# A nanobody against AbiEi: reading the interface side chain by side chain

The starting design was a 124-residue nanobody, modelled with its three CDR loops and part of its framework against the abortive infection protein AbiEi from Bifidobacterium longum. All structures here were predicted, and every verdict on binding was computed from them, not measured.

Target sequence: MSTRATEAESVLKEHMGYLPVSEMERRGVSRTEISRFVREAKLEKAAKGLYVSPNAESDPLFELQYRYPKAIFFA

Starting nanobody: QVQLVESGGGLVQTGDSLRLSCAASGRVSSYRFMGWFRQAPGKERELVAAIERKRDTAYYADFAKGRFTISRDNAKNMLYLRMSSLKPEDTAVYYCAALNLQDDPDDDDPDEYWGQGTQVTVSS

A model of the two together, with the target as the first chain:
């Protein structure tokens, strides 16, 4: 019963099944703990620094926005 | 390998329209998006618009919204950017690009391929 796993589950819920590494780090979760959670929850890499639950609906706009954060994108 | 060749740039006036073209060849199907970047003097290269190959869904940067239209012709492996209501701040070298959002260390291909670019200059 890890507060780190609870943080990761909260982030997934708040981000529609996405897990941004930067958000986890902002919440004080180490990269080692993030990697462990990604492996155990079987998350897939959606973009550099961004993981997604295999059950989440695809959101290419969010993925583009995460990869190229200096601009705001619209569909 | 991917080869990208841009054309259609030039010198235009404020308010003009211009259509950029990009001929793509090689293994473009392995890249999830095609897109256009631009780089103005003294600025970093920025993504202007992208189109997802699978669904043909287009995405635009805020400065391009309502003025630029990205499209493609799959049969000819062509990518287009129609630019309207051009402003001096749109002056830049425009690059056609093939984009992969994730970094795969097992793949020799880069995250992004760009062509050589085509200059767009918008005078006041």

Residues are numbered sequentially along each chain, not by an antibody scheme. The binder's Phe33, Ala50 and Tyr59 gathered around the target's helical Leu64, while its framework made backbone hydrogen bonds with the target's Ile72 and Phe74. The binder's Arg32 formed a salt bridge with the target's Glu63, and its Asp111 and Glu112 paired with the target's Arg67. Each mutant was compared with its parent, the best design up to that point.

## The helical face and the loops around it

The first mutant had leucine in place of both Phe33 and Tyr59, and isoleucine in place of Asp111. It probably lost affinity, and the parent was kept. The two rings had covered the target's Leu64, and the aspartate had paired with its Arg67. No reliable pose emerged, so the three replacements could not be judged separately.

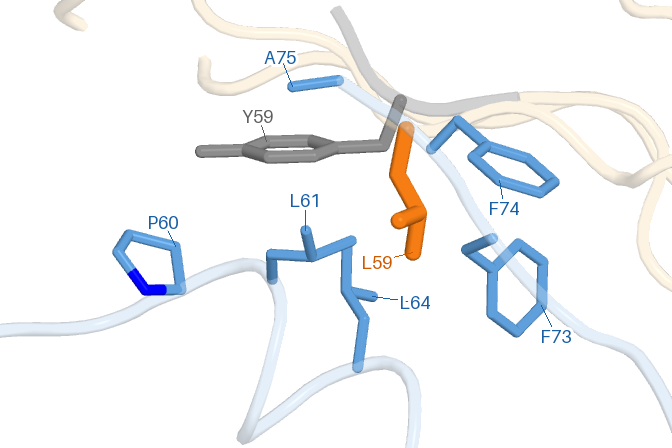
Leucine in place of Tyr59, overlaid on the parent's pose near the target's Pro60, Leu61 and Leu64, with the old side chain gray, the new one orange and target residues blue. Dashes in these pictures mark polar contacts in a single prediction; the text follows the consensus of the predictions, so the two can differ.

Proline in place of Leu101, in CDR3, was predicted to bind more tightly, and this mutant became the parent. Leucine had lain against the target's Ala47, Glu63, Leu64 and Arg67 and hydrogen-bonded through its backbone to Lys48, whereas proline only grazed Lys45. Elsewhere, the binder's Asn100 gained a hydrogen bond to the target's Glu63 backbone, Asp107 paired with the target's Lys45, and Tyr59 reached the target's Phe73. Proline may have helped by reshaping the loop.

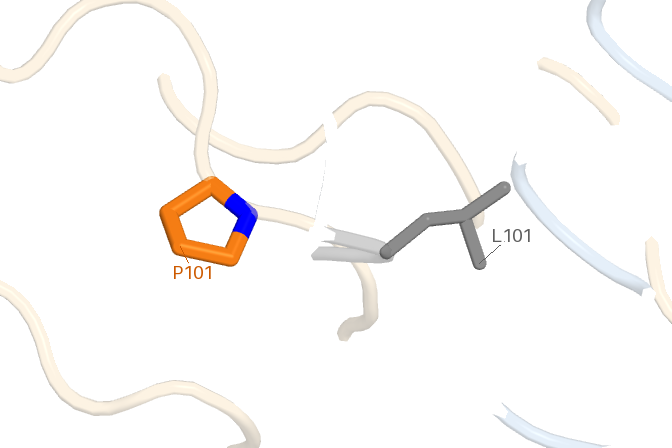
Proline in place of Leu101, with the old binder overlaid on the new pose and no target residue near enough to draw.

With tyrosine in place of Glu52 and phenylalanine in place of Tyr59, predicted binding rose sharply, and both CDR2 replacements were carried forward. Tyr52 kept glutamate's contact with the target's Pro60 and added a hydrogen bond to its Ser58. Phe59 lay against the target's Pro60, Leu61, Leu64 and Phe73. The binder's Arg32 gained a salt bridge to the target's Glu44, although the binder's own Glu44 lost one to the target's Lys70. Aromatic rings plausibly suited this greasy patch, but neither replacement was tested alone.

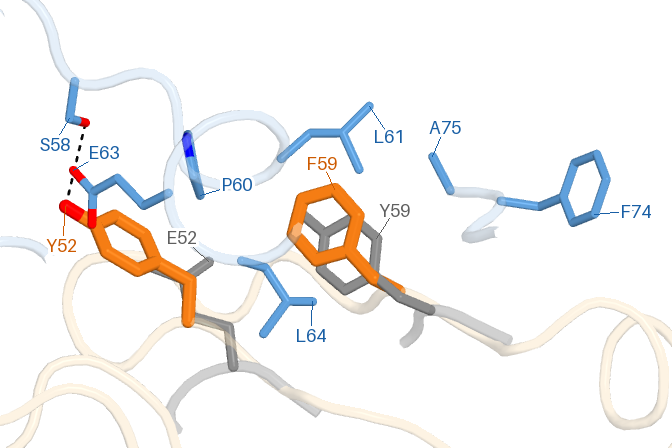
Tyrosine in place of Glu52 and phenylalanine in place of Tyr59, beside the target's Ser58, Pro60, Leu61 and Leu64.

Aspartate in place of Tyr52, with phenylalanine in place of Asn100, likely lost to the parent by a wide margin. The mutant could not be placed with confidence. It lacked both the ring against the target's Pro60 and the asparagine side chain that had hydrogen-bonded to the backbone of the target's Ala46 and Glu63. Either loss could have mattered.

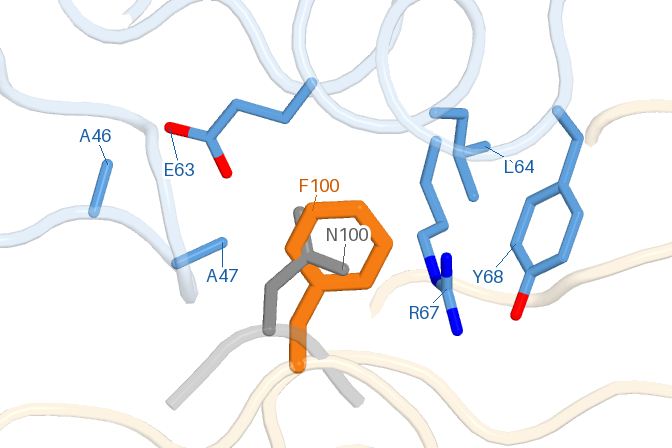
Phenylalanine in place of Asn100, near the target's Ala46, Ala47 and Glu63.

## The acidic pair, Glu44 and Glu63 of the target

Glycine in place of Arg32, tyrosine in place of Phe59 and arginine in place of Gln102 shifted modelled binding very unfavorably. Arg32 had bridged both target glutamates, while glycine made no lasting contact. Arg102 took over both salt bridges, and Tyr59 traded the target's Phe73 for Ala75. The binder's Phe33, Lys54 and Arg55 each lost a contact too. Supplying the charge from another loop was apparently not enough.

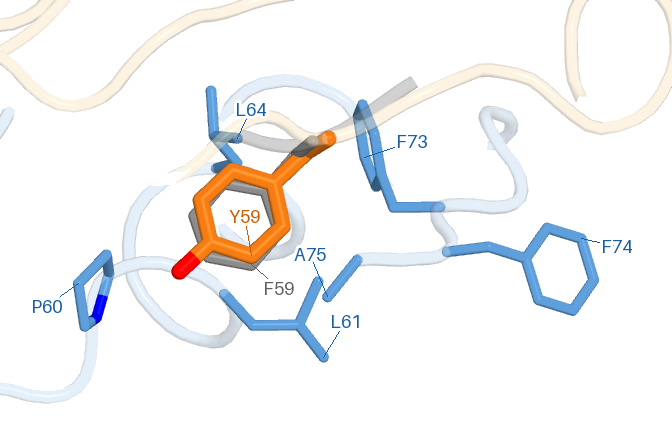
Tyrosine in place of Phe59, among the target's Pro60, Leu61, Leu64, Phe73 and Ala75.

For lysine in place of Arg32 alone, binding was expected to be weaker than the parent's. Lysine paired with the target's Glu63 but no longer reached its Glu44 or Ala46. The binder's Phe33, Lys54 and Arg55 again lost contacts, though its Glu44 regained the target's Lys70. Arginine's broad guanidinium group probably spanned two carboxylates better than lysine's single amine could.

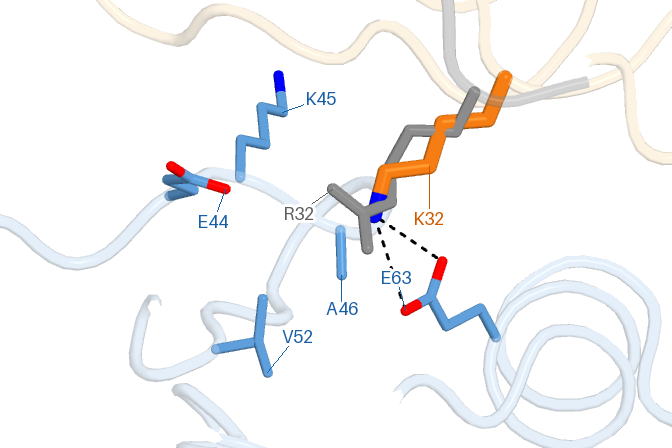
Lysine in place of Arg32, near the target's Glu44, Ala46 and Glu63.

Lysine in place of Arg32, now with glycine in place of Arg55, probably cost a great deal of affinity. Lys32 again held only the target's Glu63, and Gly55 made no stable contact. Arg55's hydrogen bond to the target's Ser58 had already vanished with lysine alone, so the contacts did not explain the deeper fall.

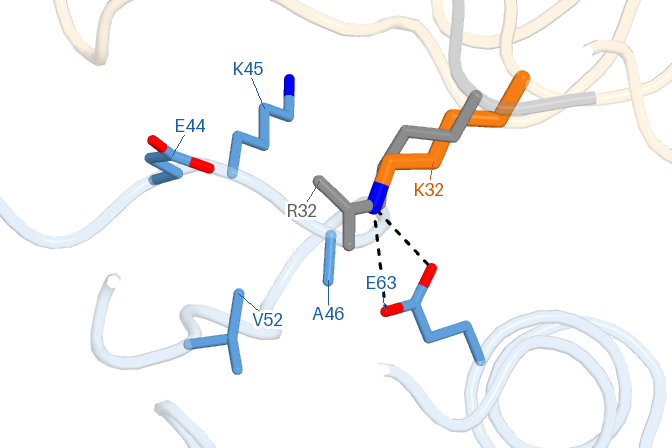
Lysine in place of Arg32 in the double mutant, near the target's Glu44 and Glu63.

## The basic patch facing CDR3

A mutant with isoleucine in place of Ala58, glutamine in place of Asp111 and histidine in place of Glu112 was predicted to bind far less tightly. In the parent, Ala58 had only skimmed the target, but Asp111 had paired with the target's Lys48, and Glu112 with its Arg67 and Tyr68. No trustworthy pose was found. Removing two negative charges opposite a basic surface was a plausible cause.

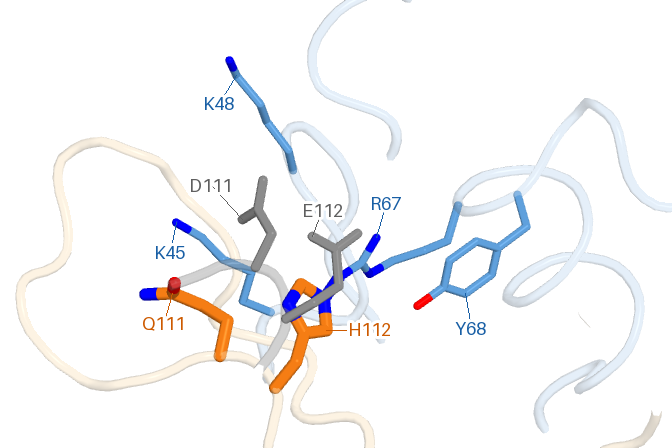
Glutamine in place of Asp111 and histidine in place of Glu112, near the target's Lys48, Arg67 and Tyr68.

With tyrosine in place of Gln102, glutamine in place of Asp107 and tryptophan in place of Asp111, computed binding dropped steeply. Of the three old residues, only Asp111 had held a firm contact, with the target's Lys48. The pose was again uncertain, so lost charge and added bulk could not be told apart.

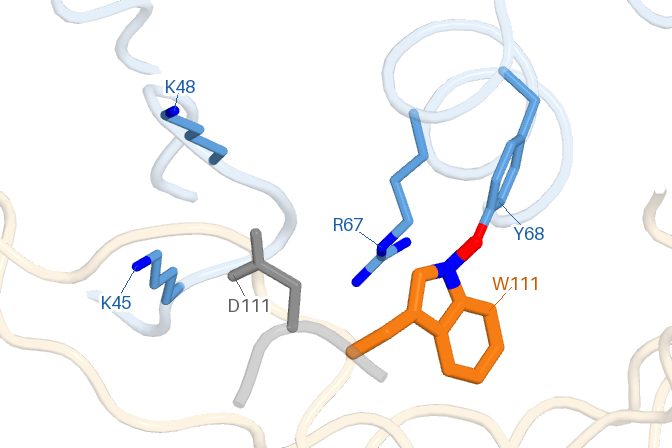
Tryptophan in place of Asp111, near the target's Lys45, Lys48 and Arg67.

## CDR1 against the helix

Leucine in place of Arg32 likely lost heavily to the parent, and gave no dependable pose. A hydrocarbon side chain could form neither of arginine's salt bridges, which suggested that the target's Glu44 and Glu63 needed a positive partner.

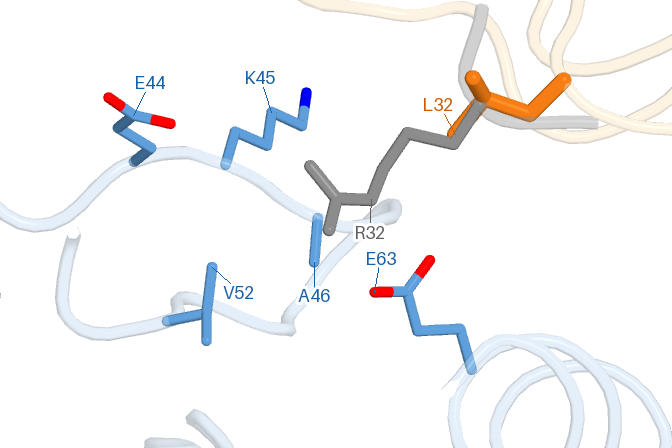
Leucine in place of Arg32, near the target's Glu44, Ala46 and Glu63.

Tyrosine in place of Phe33 shifted predicted binding unfavorably. The ring still rested on the target's Pro60 and Leu64, and it gained hydrogen bonds to Glu63 and the Pro60 backbone. However, the binder's Asn100 lost its bond to the Glu63 backbone, and its Leu99 and Arg55 lost contacts, although Arg32 and Asp111 found new ones. The added hydroxyl may have disturbed more than it contributed.

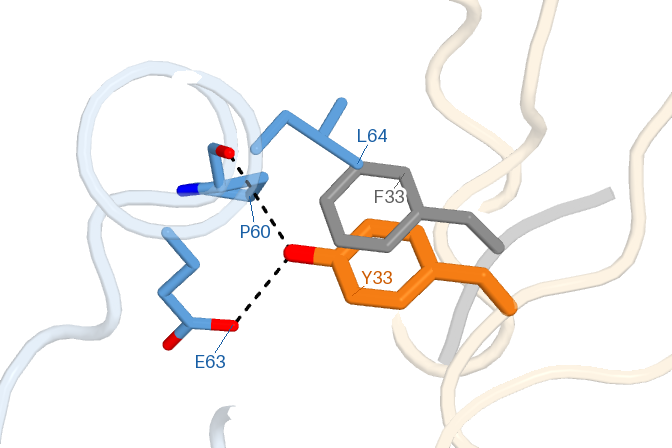
Tyrosine in place of Phe33, beside the target's Pro60, Glu63 and Leu64.

## CDR3 along the target's strand

For leucine in place of Pro101, a return to the starting residue, binding was expected to be much weaker. Proline had only brushed the target's Lys45, and leucine now lay against its Ala46. The neighboring Asn100, however, lost both hydrogen bonds to the target's backbone and its contact with Ala47. In this setting, the cost seemed to come through the neighbor.

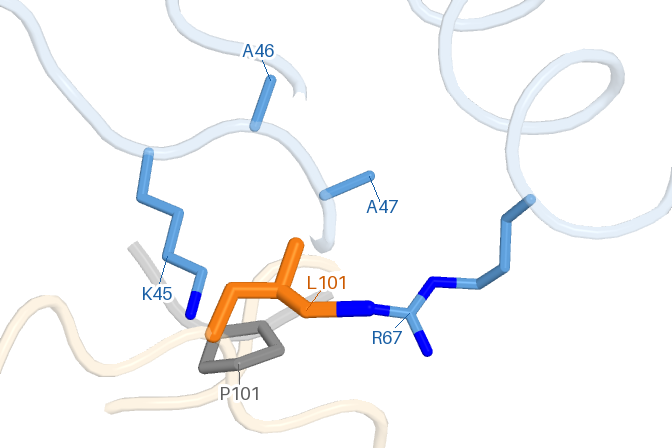
Leucine in place of Pro101, near the target's Lys45, Ala46 and Ala47.

Serine in place of Asn100, with glycine in place of Asp111, probably lowered affinity. Both small residues merely grazed the target's Arg67, so asparagine's hydrogen bonds and aspartate's salt bridge to the target's Lys48 were gone. The binder's Leu99 now touched Arg67, but its Glu112 no longer paired with it.

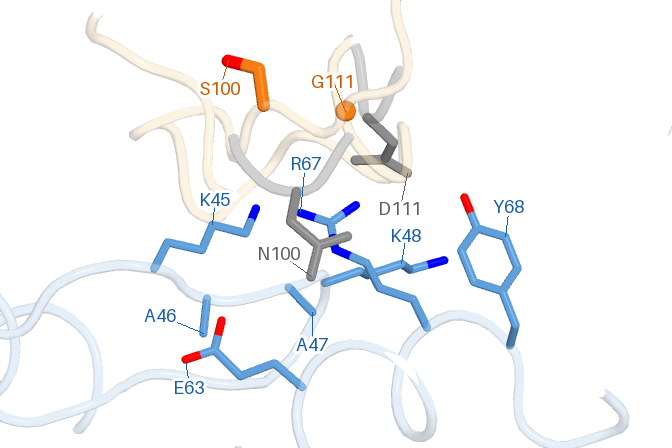
Serine in place of Asn100 and glycine in place of Asp111, near the target's Ala46, Lys48, Glu63 and Arg67.

A mutant with leucine in place of both Met34 and Pro101, and glutamate in place of Asp111, was predicted to bind more tightly and became the parent. Position 34 made no lasting target contact before or after. Leu101 only skimmed the target's Lys45, and this time Asn100 kept its bonds. The longer Glu111 formed its salt bridge with the target's Lys45 while still lying against Lys48. No replacement could take sole credit, but leucine's effect at position 101 evidently depended on its surroundings.

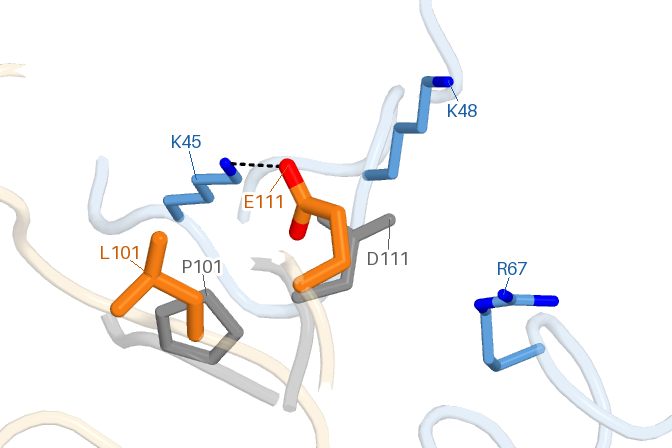
Glutamate in place of Asp111 and leucine in place of Pro101, near the target's Lys45, Lys48 and Arg67.

## The acidic pair and the hydrophobic patch

With glutamate in place of Arg32 and valine in place of Ala58, modelled binding fell far below the parent's, and no convincing pose remained. Ala58 had scarcely met the target's Phe74 and Ala75. The likelier cause was repulsion between the new glutamate and the target's Glu44 and Glu63, which arginine had bridged.

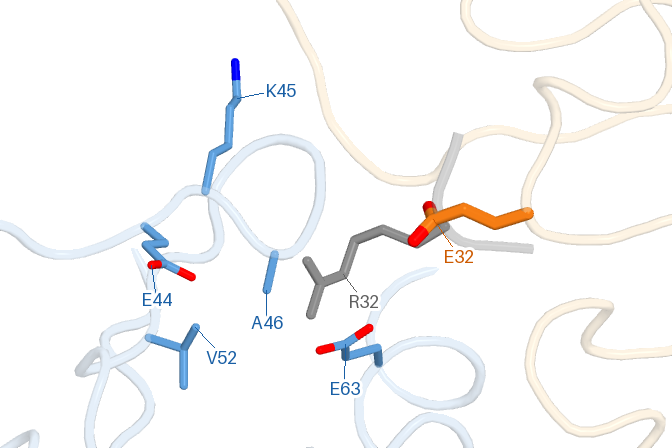
Glutamate in place of Arg32, near the target's Glu44 and Glu63.

Tyrosine in place of Phe59, with arginine in place of Gln102, likely lost to the parent. Arg102 gained a salt bridge to the target's Glu44, but Tyr59 lacked phenylalanine's contact with the target's Phe73, and the binder's Leu47 slipped off the target's Leu64. The new charge pair perhaps failed to repay the lost packing.

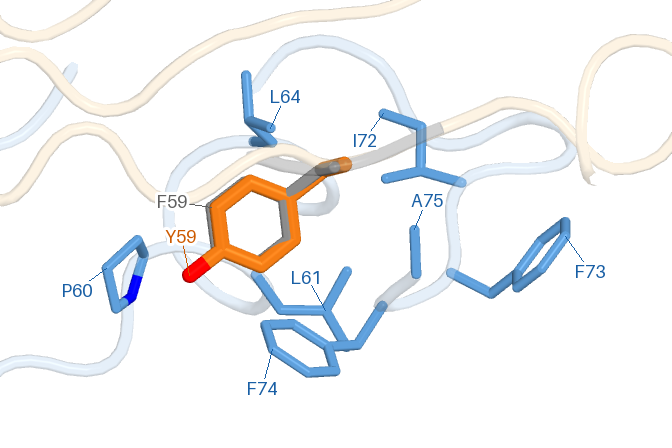
Tyrosine in place of Phe59, among the target's Pro60, Leu61, Leu64 and Phe73.

## What the target wants

The best design overall carried Leu34, Tyr52, Phe59 and Glu111, with position 101 back at its original leucine. It had a confidently modelled interface and was predicted to bind far better than the starting design.

Final nanobody: QVQLVESGGGLVQTGDSLRLSCAASGRVSSYRFLGWFRQAPGKERELVAAIYRKRDTAFYADFAKGRFTISRDNAKNMLYLRMSSLKPEDTAVYYCAALNLQDDPDDDDPEEYWGQGTQVTVSS

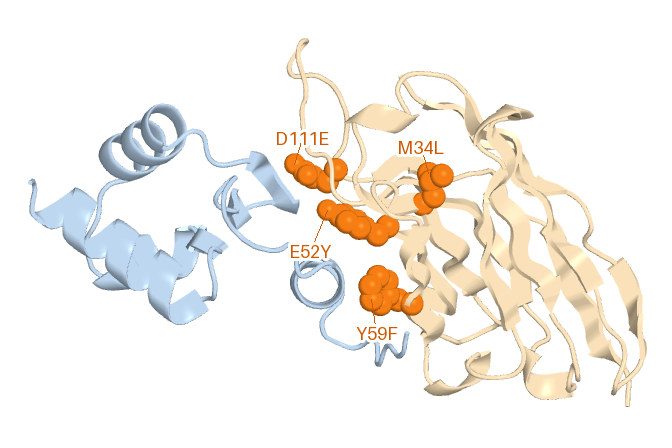
The final complex, with the target pale blue, the binder pale orange and side chains that differ from the start as orange spheres.

The predictions favored arginine at binder position 32, spanning the target's Glu44 and Glu63, with even lysine falling short. Over the hydrophobic patch around the target's Pro60 and Leu64, they favored phenylalanine at 33 and the combination of tyrosine at 52 with phenylalanine at 59. In CDR3, they favored Asn100 bonded to the target's backbone, and acidic residues at 111 and 112 facing the target's Lys45, Lys48 and Arg67. The binder's Tyr60 and Asp62 supplied backbone bonds to the target's Phe74 and Ile72, though neither was varied.

The models argued against neutral or acidic residues at 32, a hydroxyl on the ring at 33, and combinations that stripped negative charge from CDR3. A new hydrogen bond or salt bridge was no assurance of better predicted binding when neighboring contacts were lost with it.